Side-chain swaps in a nanobody designed against ScmD

Target, the SynChlorMet cassette protein ScmD from Euryarchaeota: MKYSQLPVANPSIVFREELDDWALLFDPDTGEAYGINPVGAYIWKELGGSKNFTDLIDKLRSVFDEMPETASGDVAAFLDDLVARGYAGFEVNRA

Starting nanobody, numbered sequentially along the chain: DVQLVESGGGLVQPGGSLRLSCAASGRTFSLNDMGWFRQAPGKAREFVVAITYGGKTYDAVSLEGRFTISRDNAKNTVYLQINSLRPEDTAVYYCASTFPFGSPGTQNIGGYAYWGQGTLVTVSS

Modelled complex:
Amino acid sequence: MKYSQLPVANPSIVFREELDDWALLFDPDTGEAYGINPVGAYIWKELGGSKNFTDLIDKLRSVFDEMPETASGDVAAFLDDLVARGYAGFEVNRA
Amino acid sequence: DVQLVESGGGLVQPGGSLRLSCAASGRTFSLNDMGWFRQAPGKAREFVVAITYGGKTYDAVSLEGRFTISRDNAKNTVYLQINSLRPEDTAVYYCASTFPFGSPGTQNIGGYAYWGQGTLVTVSS
């Protein structure tokens, strides 16, 4: 599995839910703004709340009625994007 | 794993109309929101219009409603109708798809993960 451990949200990123059922992630250090839909907003809020990737997928399927069977691939790609942007990351174990 | 191929560009006269197509392939087209951008010679790539999977549209106010986006999810195709063409509309037009679970509400270029090769529209003076 690509995500044996979920990334955690970077606390510096500002999260705002907008009036039209989309949300904003804002990086005040870069000025970058990233729009996400309701599924993305749910995933963002679940970083730190779900045990692992499988738990996150199960929650998504219980909340959103029309999640396709391929949804795990899309969720992984979304998490990859958040990590690449620095919006989420993995805890580093001490040696 | 999304491929986008634009078509329909060409040489048109001022005042004319043109319809661009963007054929998408891959597993994410029906879940992704789509947009059109353009890049004139010597200028930065700029947002033109976007459409959500559900059909909500966003358009650049400066383009005065002359650009209309539509989609046909059964054909995995997005269209850009350009009316009342002006010489300043000469540009390479790019089709783009948002990241999974992204939204085009910010109209920012950084929200788009997949891009076509572009199609050139030339409006003769």

The site combines a largely nonpolar helical surface of the target (V39, I43, V75, F78), strand residues W22 and Y34 to I36, and loop residues N37, M67 and P68. The binder's CDR3 lies across it, with backbone hydrogen bonds from F101 to target N37 and from S103 to target G35. All structures and binding effects here are computed rather than measured, and may be mistaken. Swaps always refer to binder residues.

Step 1 is L31F/F99E. In CDR1, L31 rests on target P68, while F99 in CDR3 lies against target Y34, D81 and R85. The predicted effect is positive, and both swaps are carried forward. F31 reaches target V39 and M67 as well as P68, and gains a backbone hydrogen bond to N37. E99 has no stable partner, and binder Y53 now meets target V39. Fuller coverage of the nonpolar patch probably helps, though the swaps are not separated.

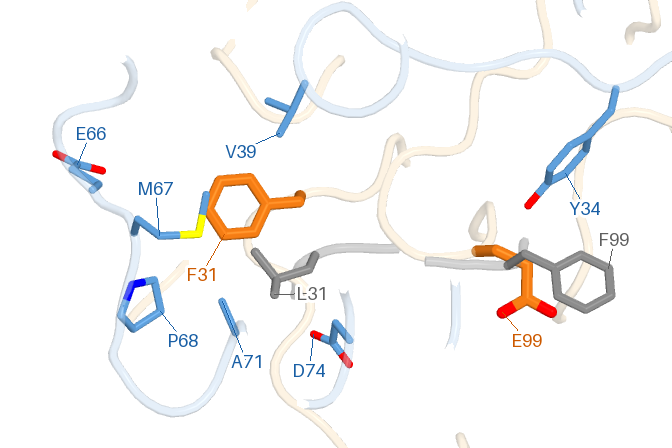
L31F/F99E near target Y34, V39, M67 and P68, with old side chains gray, new ones orange and target residues blue. Here and below, any dashes link polar atoms that lie close in one sampled model; the discussion ignores those that don't recur across predictions.

Step 2, F31W/K56R, changes that phenylalanine and a CDR2 lysine now forming a salt bridge with target D21. The variant comes out behind the best design so far in the prediction. Both new residues keep their predecessors' partners, so the contacts do not explain the loss.

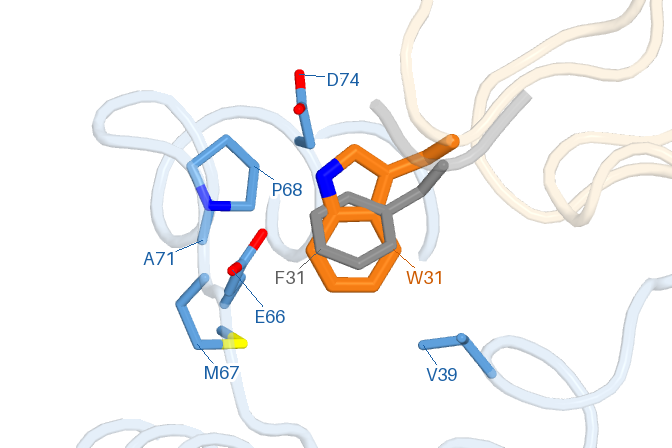
F31W beside target V39, M67 and P68.

Step 3 is R27K/F101Y. R27 in CDR1 forms a salt bridge with target D74, and F101 sits among target V39, G40, I43, D74, V75 and F78. The predicted effect is strongly negative, and no reliable binding pose emerges. A hydroxyl may be hard to bury in this nonpolar pocket, or lysine may pair less well with D74.

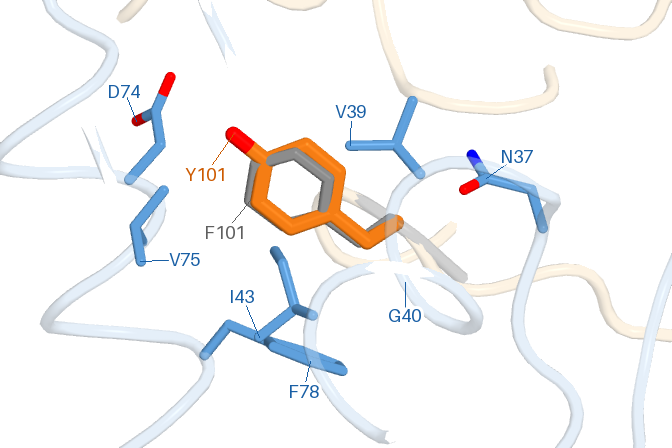
F101Y among target V39, I43, V75 and F78.

In step 4, F31I/F101P replaces the rings that cover target V39, M67 and P68 and fill the helical pocket. This comes out far behind in the prediction, with the binder's placement uncertain. Proline lacks a backbone NH and cannot reach as deeply as phenylalanine, so it plausibly disturbs both the pairing with target N37 and the packing. I31 may add to the loss.

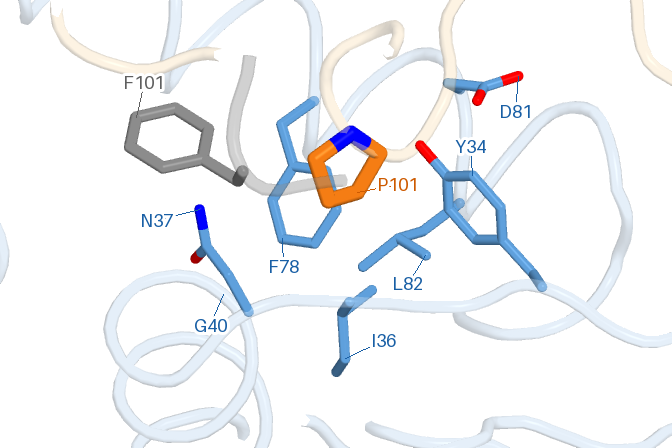
F101P, laid onto the earlier design's pose, near target I36, N37 and F78.

Step 5 makes F31R/Y53K. F31 covers the target's V39 patch, and Y53 in CDR2 lies on target N37, P38 and V39. The predicted effect is negative by a wide margin, and the complex cannot be modelled with confidence. Two flexible cations are probably poor substitutes for rings on a mostly nonpolar surface.

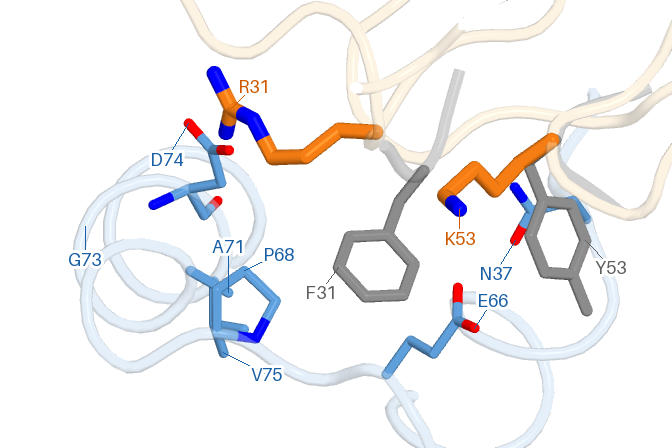
F31R/Y53K, laid onto the earlier design's pose, near target N37, P68 and D74.

Step 6 combines Y58K/G102A/I109E. Y58 in CDR2 grazes target D20. In CDR3, G102 only brushes target G35, I36 and N37, and I109 has no lasting contact. The combination comes out ahead in the prediction and becomes the best design so far. A102 now packs against target Y34, while K58 and E109 have no steady partners. The added methyl group is the most visible explanation, but effects of the other swaps cannot be excluded.

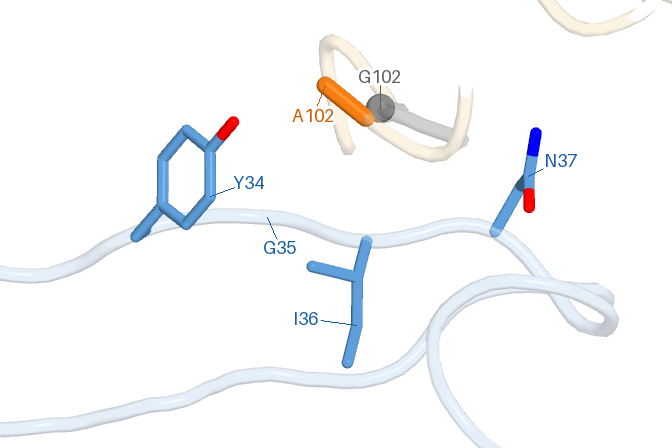
G102A beside target Y34, G35, I36 and N37.

Step 7 is F31L/E99G/A102G, at residues that respectively cover the target's V39 patch, skim Y34 and pack on Y34. The predicted effect is large and negative. L31 keeps the hydrogen bond to target N37 and the P68 contact but loses V39 and M67, and neither glycine packs on Y34. Reduced packing and a more flexible CDR3 could both contribute.

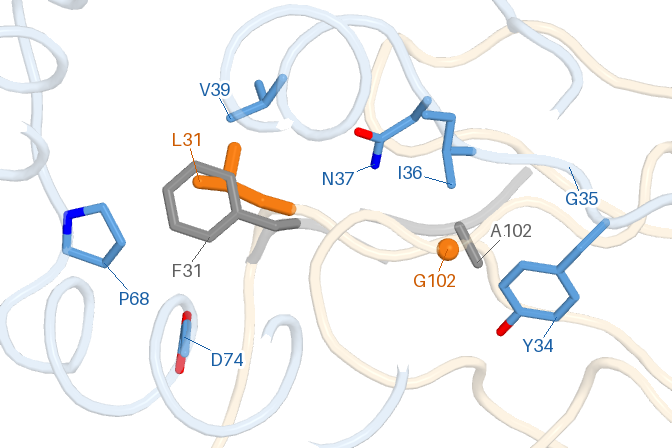
F31L and A102G near target Y34, V39 and P68.

Step 8, G54N/A102T, changes a CDR2 glycine with no steady target contact and the alanine on target Y34. Here the predicted effect is positive, and both swaps join the best design so far. T102 touches target F78 as well as Y34, whereas N54 finds no partner. Binder Y53 adds a contact with target P38, and F101 loses one with G40. A small branched side chain seems to suit the space between the two target rings, although N54 could act indirectly.

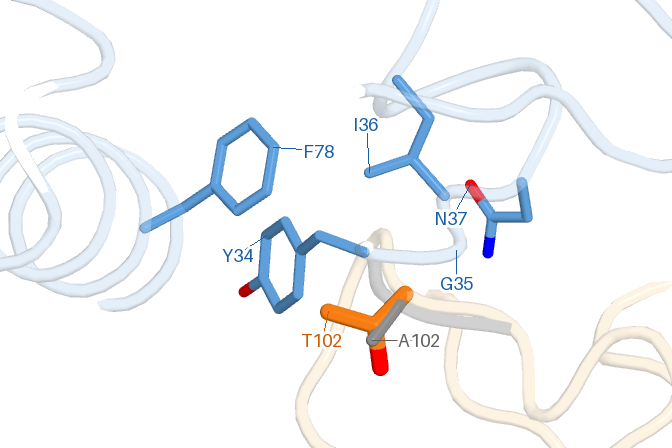
A102T near target Y34 and F78.

Step 9 is R27N/F101V/G105V. R27 pairs with target D74, F101 occupies the pocket, and G105 in CDR3 lightly touches target W22. In the prediction the variant falls far behind, without a dependable pose. Asparagine cannot form the salt bridge, valine probably underfills the pocket, and losing the glycine may strain the loop.

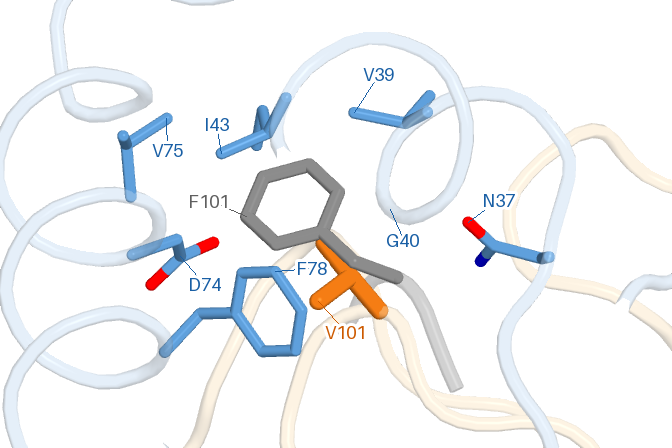
F101V among target V39, I43, V75 and F78.

Step 10 introduces F31L/K58Y/T102G. F31 now lies on target V39 and M67, K58 has no stable contact, and T102 spans target Y34 and F78. The predicted effect is negative. L31 shifts to target P68, A71 and D74 and loses the N37 hydrogen bond, G102 leaves both rings, and Y58 has no partner. Binder E99 also comes close to target D81, a like charge. Lost packing is a likely cause, perhaps with some repulsion.

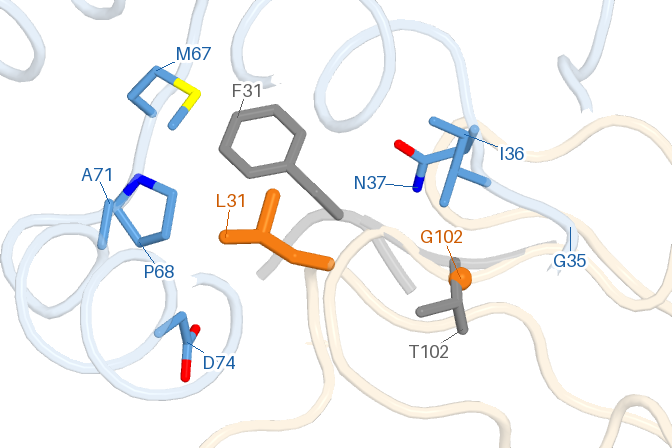
F31L and T102G near target G35, N37, P68 and D74.

Step 11, P100G/S103E, alters two CDR3 residues. P100 rests on target D74, and S103 touches target I36 and N37 while pairing with G35. The result is far behind in the prediction, and no trustworthy pose is found. Glycine may loosen a loop that proline holds in shape, and glutamate may be too long and charged for a position against the strand.

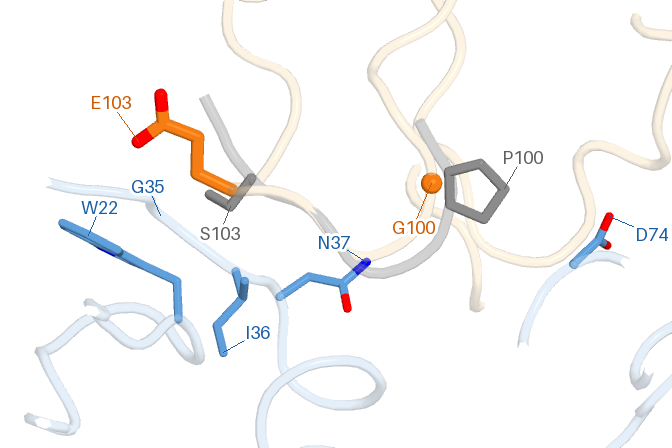
S103E and P100G near target W22, G35 and D74.

Step 12 applies P100Y/T102H to the proline on target D74 and the threonine on target Y34 and F78. The predicted effect is again strongly negative, with the binding geometry unresolved. Bulky rings on either side of binder F101 could keep it from seating.

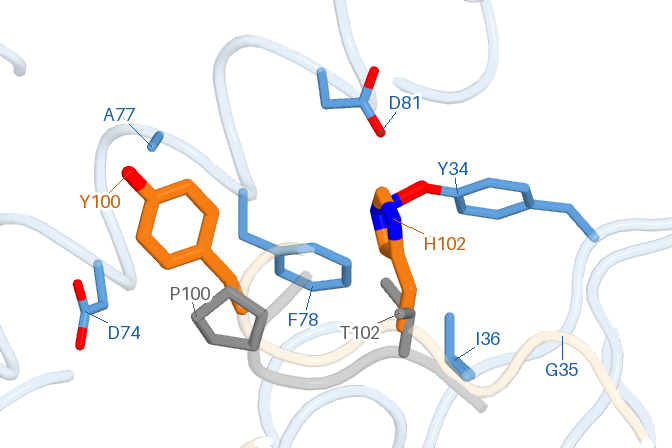
T102H and P100Y near target Y34, D74 and F78.

Step 13 is S103D/T106H, at the serine against the target strand and a CDR3 threonine that grazes target W22. The pair comes out well behind in the prediction. D103 keeps the serine's contacts and adds W22, while H106 has no lasting partner. The contacts alone do not account for so large a loss, though desolvating a carboxylate beside the strand may be costly.

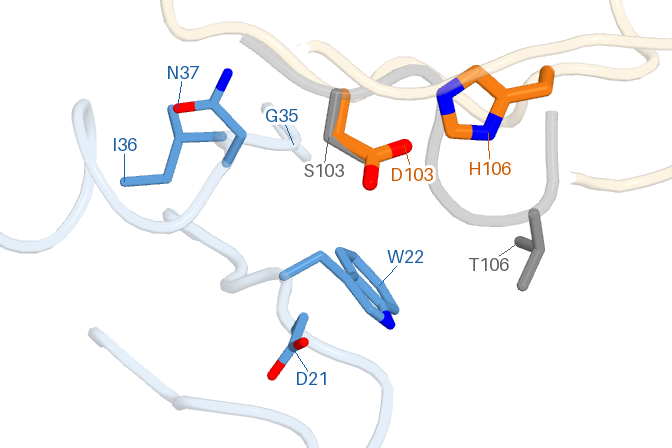
S103D and T106H near target D21, W22 and G35.

Step 14 makes F31L/T102G with K58 left in place, removing the side chains on target V39 and M67 and on Y34 and F78. The predicted effect is negative. L31 keeps the N37 hydrogen bond and touches target M67, P68, A71 and D74, but not V39. G102 only skims the strand. The loss in step 10 therefore does not require K58Y, and at least one of F31 and T102 appears to matter.

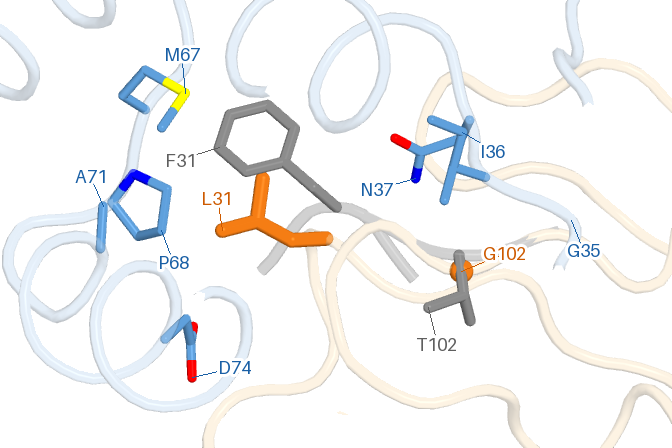
F31L and T102G beside target I36, N37, M67 and P68.

Step 15 is Y53L/F101T/T102W. Y53 covers target N37, P38 and V39, F101 fills the pocket, and T102 meets target Y34 and F78. This variant comes out far behind in the prediction. L53 adds target F64, and W102 extends to I36, D81 and R85, hydrogen bonding to D81. CDR1 also gains contacts. T101, however, loses target I43, D74 and V75, suggesting that additions at the rim cannot offset a poorly filled pocket.

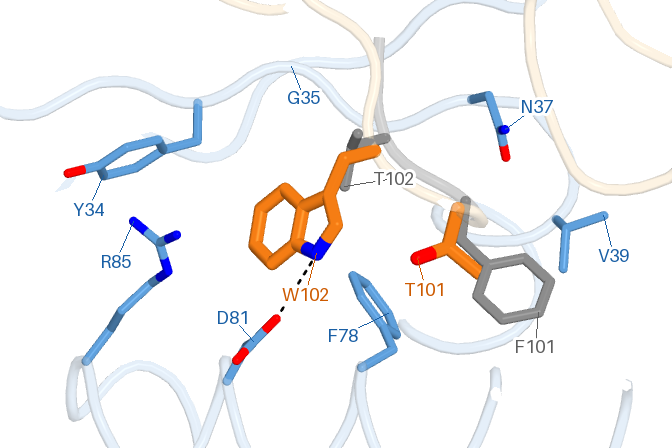
F101T and T102W near target Y34, V39, F78 and D81.

In step 16, S30F/S103G/T106I changes a CDR1 serine on target P68, the serine on target I36 and N37, and the threonine skimming W22. The predicted effect is strongly negative. F30 spreads over target E66, M67 and P68, and I106 makes no steady contact. G103 retains the hydrogen bond to G35 but loses the packing, which, with the added flexibility, may explain part of the decline.

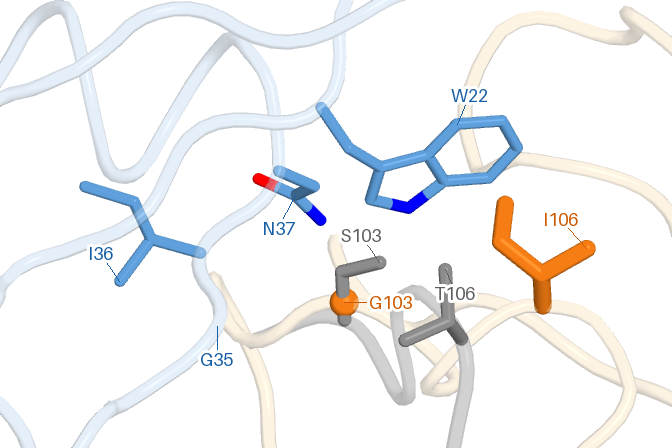
S103G and T106I near target W22, G35, I36 and N37.

Step 17 pairs Y53F/S103I, at the tyrosine on target N37, P38 and V39 and the serine beside the strand. The prediction puts it far behind. F53 keeps the same partners. I103 still pairs with target G35 and touches N37, but packs on W22 and G35 in place of I36. Since smaller, larger and charged replacements all appear in losing variants, serine may fit unusually well, though none is tested alone.

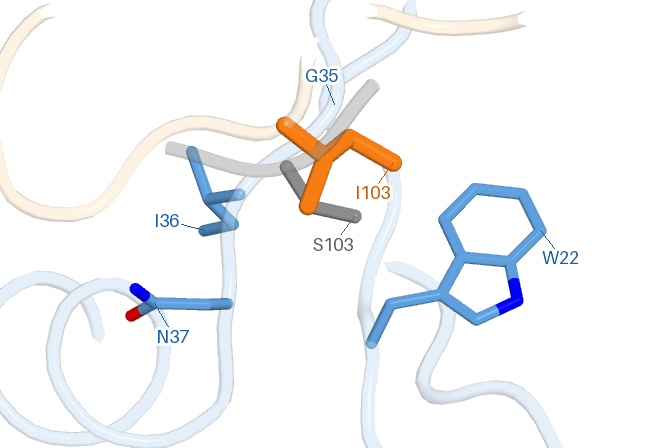
S103I beside target W22, G35, I36 and N37.

Step 18, F101L/T102S, changes the pocket residue and its neighbor on target Y34 and F78. The predicted effect is negative. L101 keeps most of the pocket contacts, trading target D74 for G40, while S102 retains Y34 but loses F78. Leucine seems a partial substitute for the ring, and threonine's methyl group may be needed to reach F78.

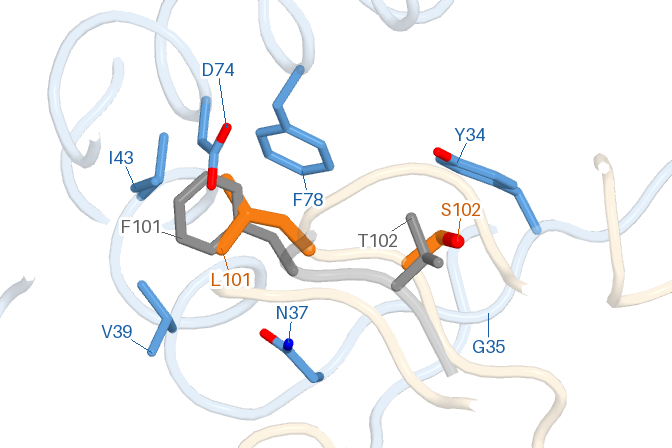
F101L and T102S near target Y34, V39, I43 and F78.

Step 19 is T28N/Y53F/T102F. T28 in CDR1 brushes target T70 and D74, Y53 lies on target N37 to V39, and T102 spans Y34 and F78. The design comes out far behind in the prediction. N28 grazes target P68 and T70, F53 keeps its partners, and F102 adds I36 and D81. The larger ring may crowd the loop, but Y53F also appears in step 17, so the missing hydroxyl could matter too.

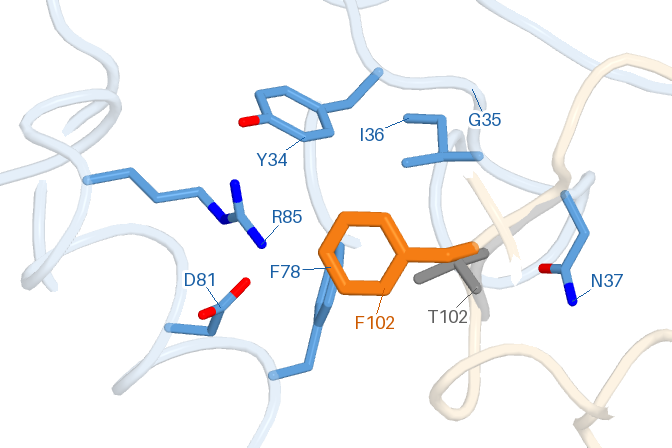
T102F near target Y34, I36, F78 and D81.

The best design overall comes from step 8 and carries L31F/G54N/Y58K/F99E/G102T/I109E. It is far ahead of the start in the prediction, and its modelled interface is moderately confident.

Final sequence: DVQLVESGGGLVQPGGSLRLSCAASGRTFSFNDMGWFRQAPGKAREFVVAITYNGKTKDAVSLEGRFTISRDNAKNTVYLQINSLRPEDTAVYYCASTEPFTSPGTQNEGGYAYWGQGTLVTVSS

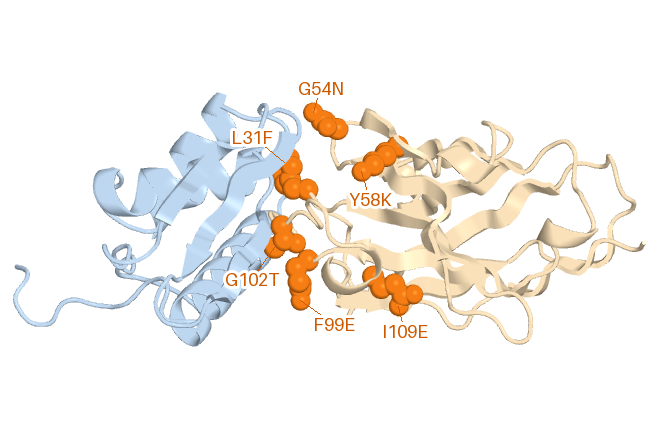
The final complex, with the target pale blue, the binder pale orange and side chains that differ from the start shown as orange spheres.

Against this target, the predictions favor phenylalanine at binder position 101, filling the pocket of target V39, I43, V75 and F78. They favor compact residues around it: P100 on target D74, T102 on Y34 and F78, and S103 against the strand, with backbone hydrogen bonds to target N37 and G35 preserved. Aromatic F31 and Y53 cover the neighboring surface around target V39, and R27 supplies a positive charge for target D74. The predictions disfavor variants with smaller or more polar residues at 101, glycine or bulky rings at 100 and 102, replacements at 103, or cations at 31 and 53. Because every step combines swaps, these preferences for single positions remain inferences.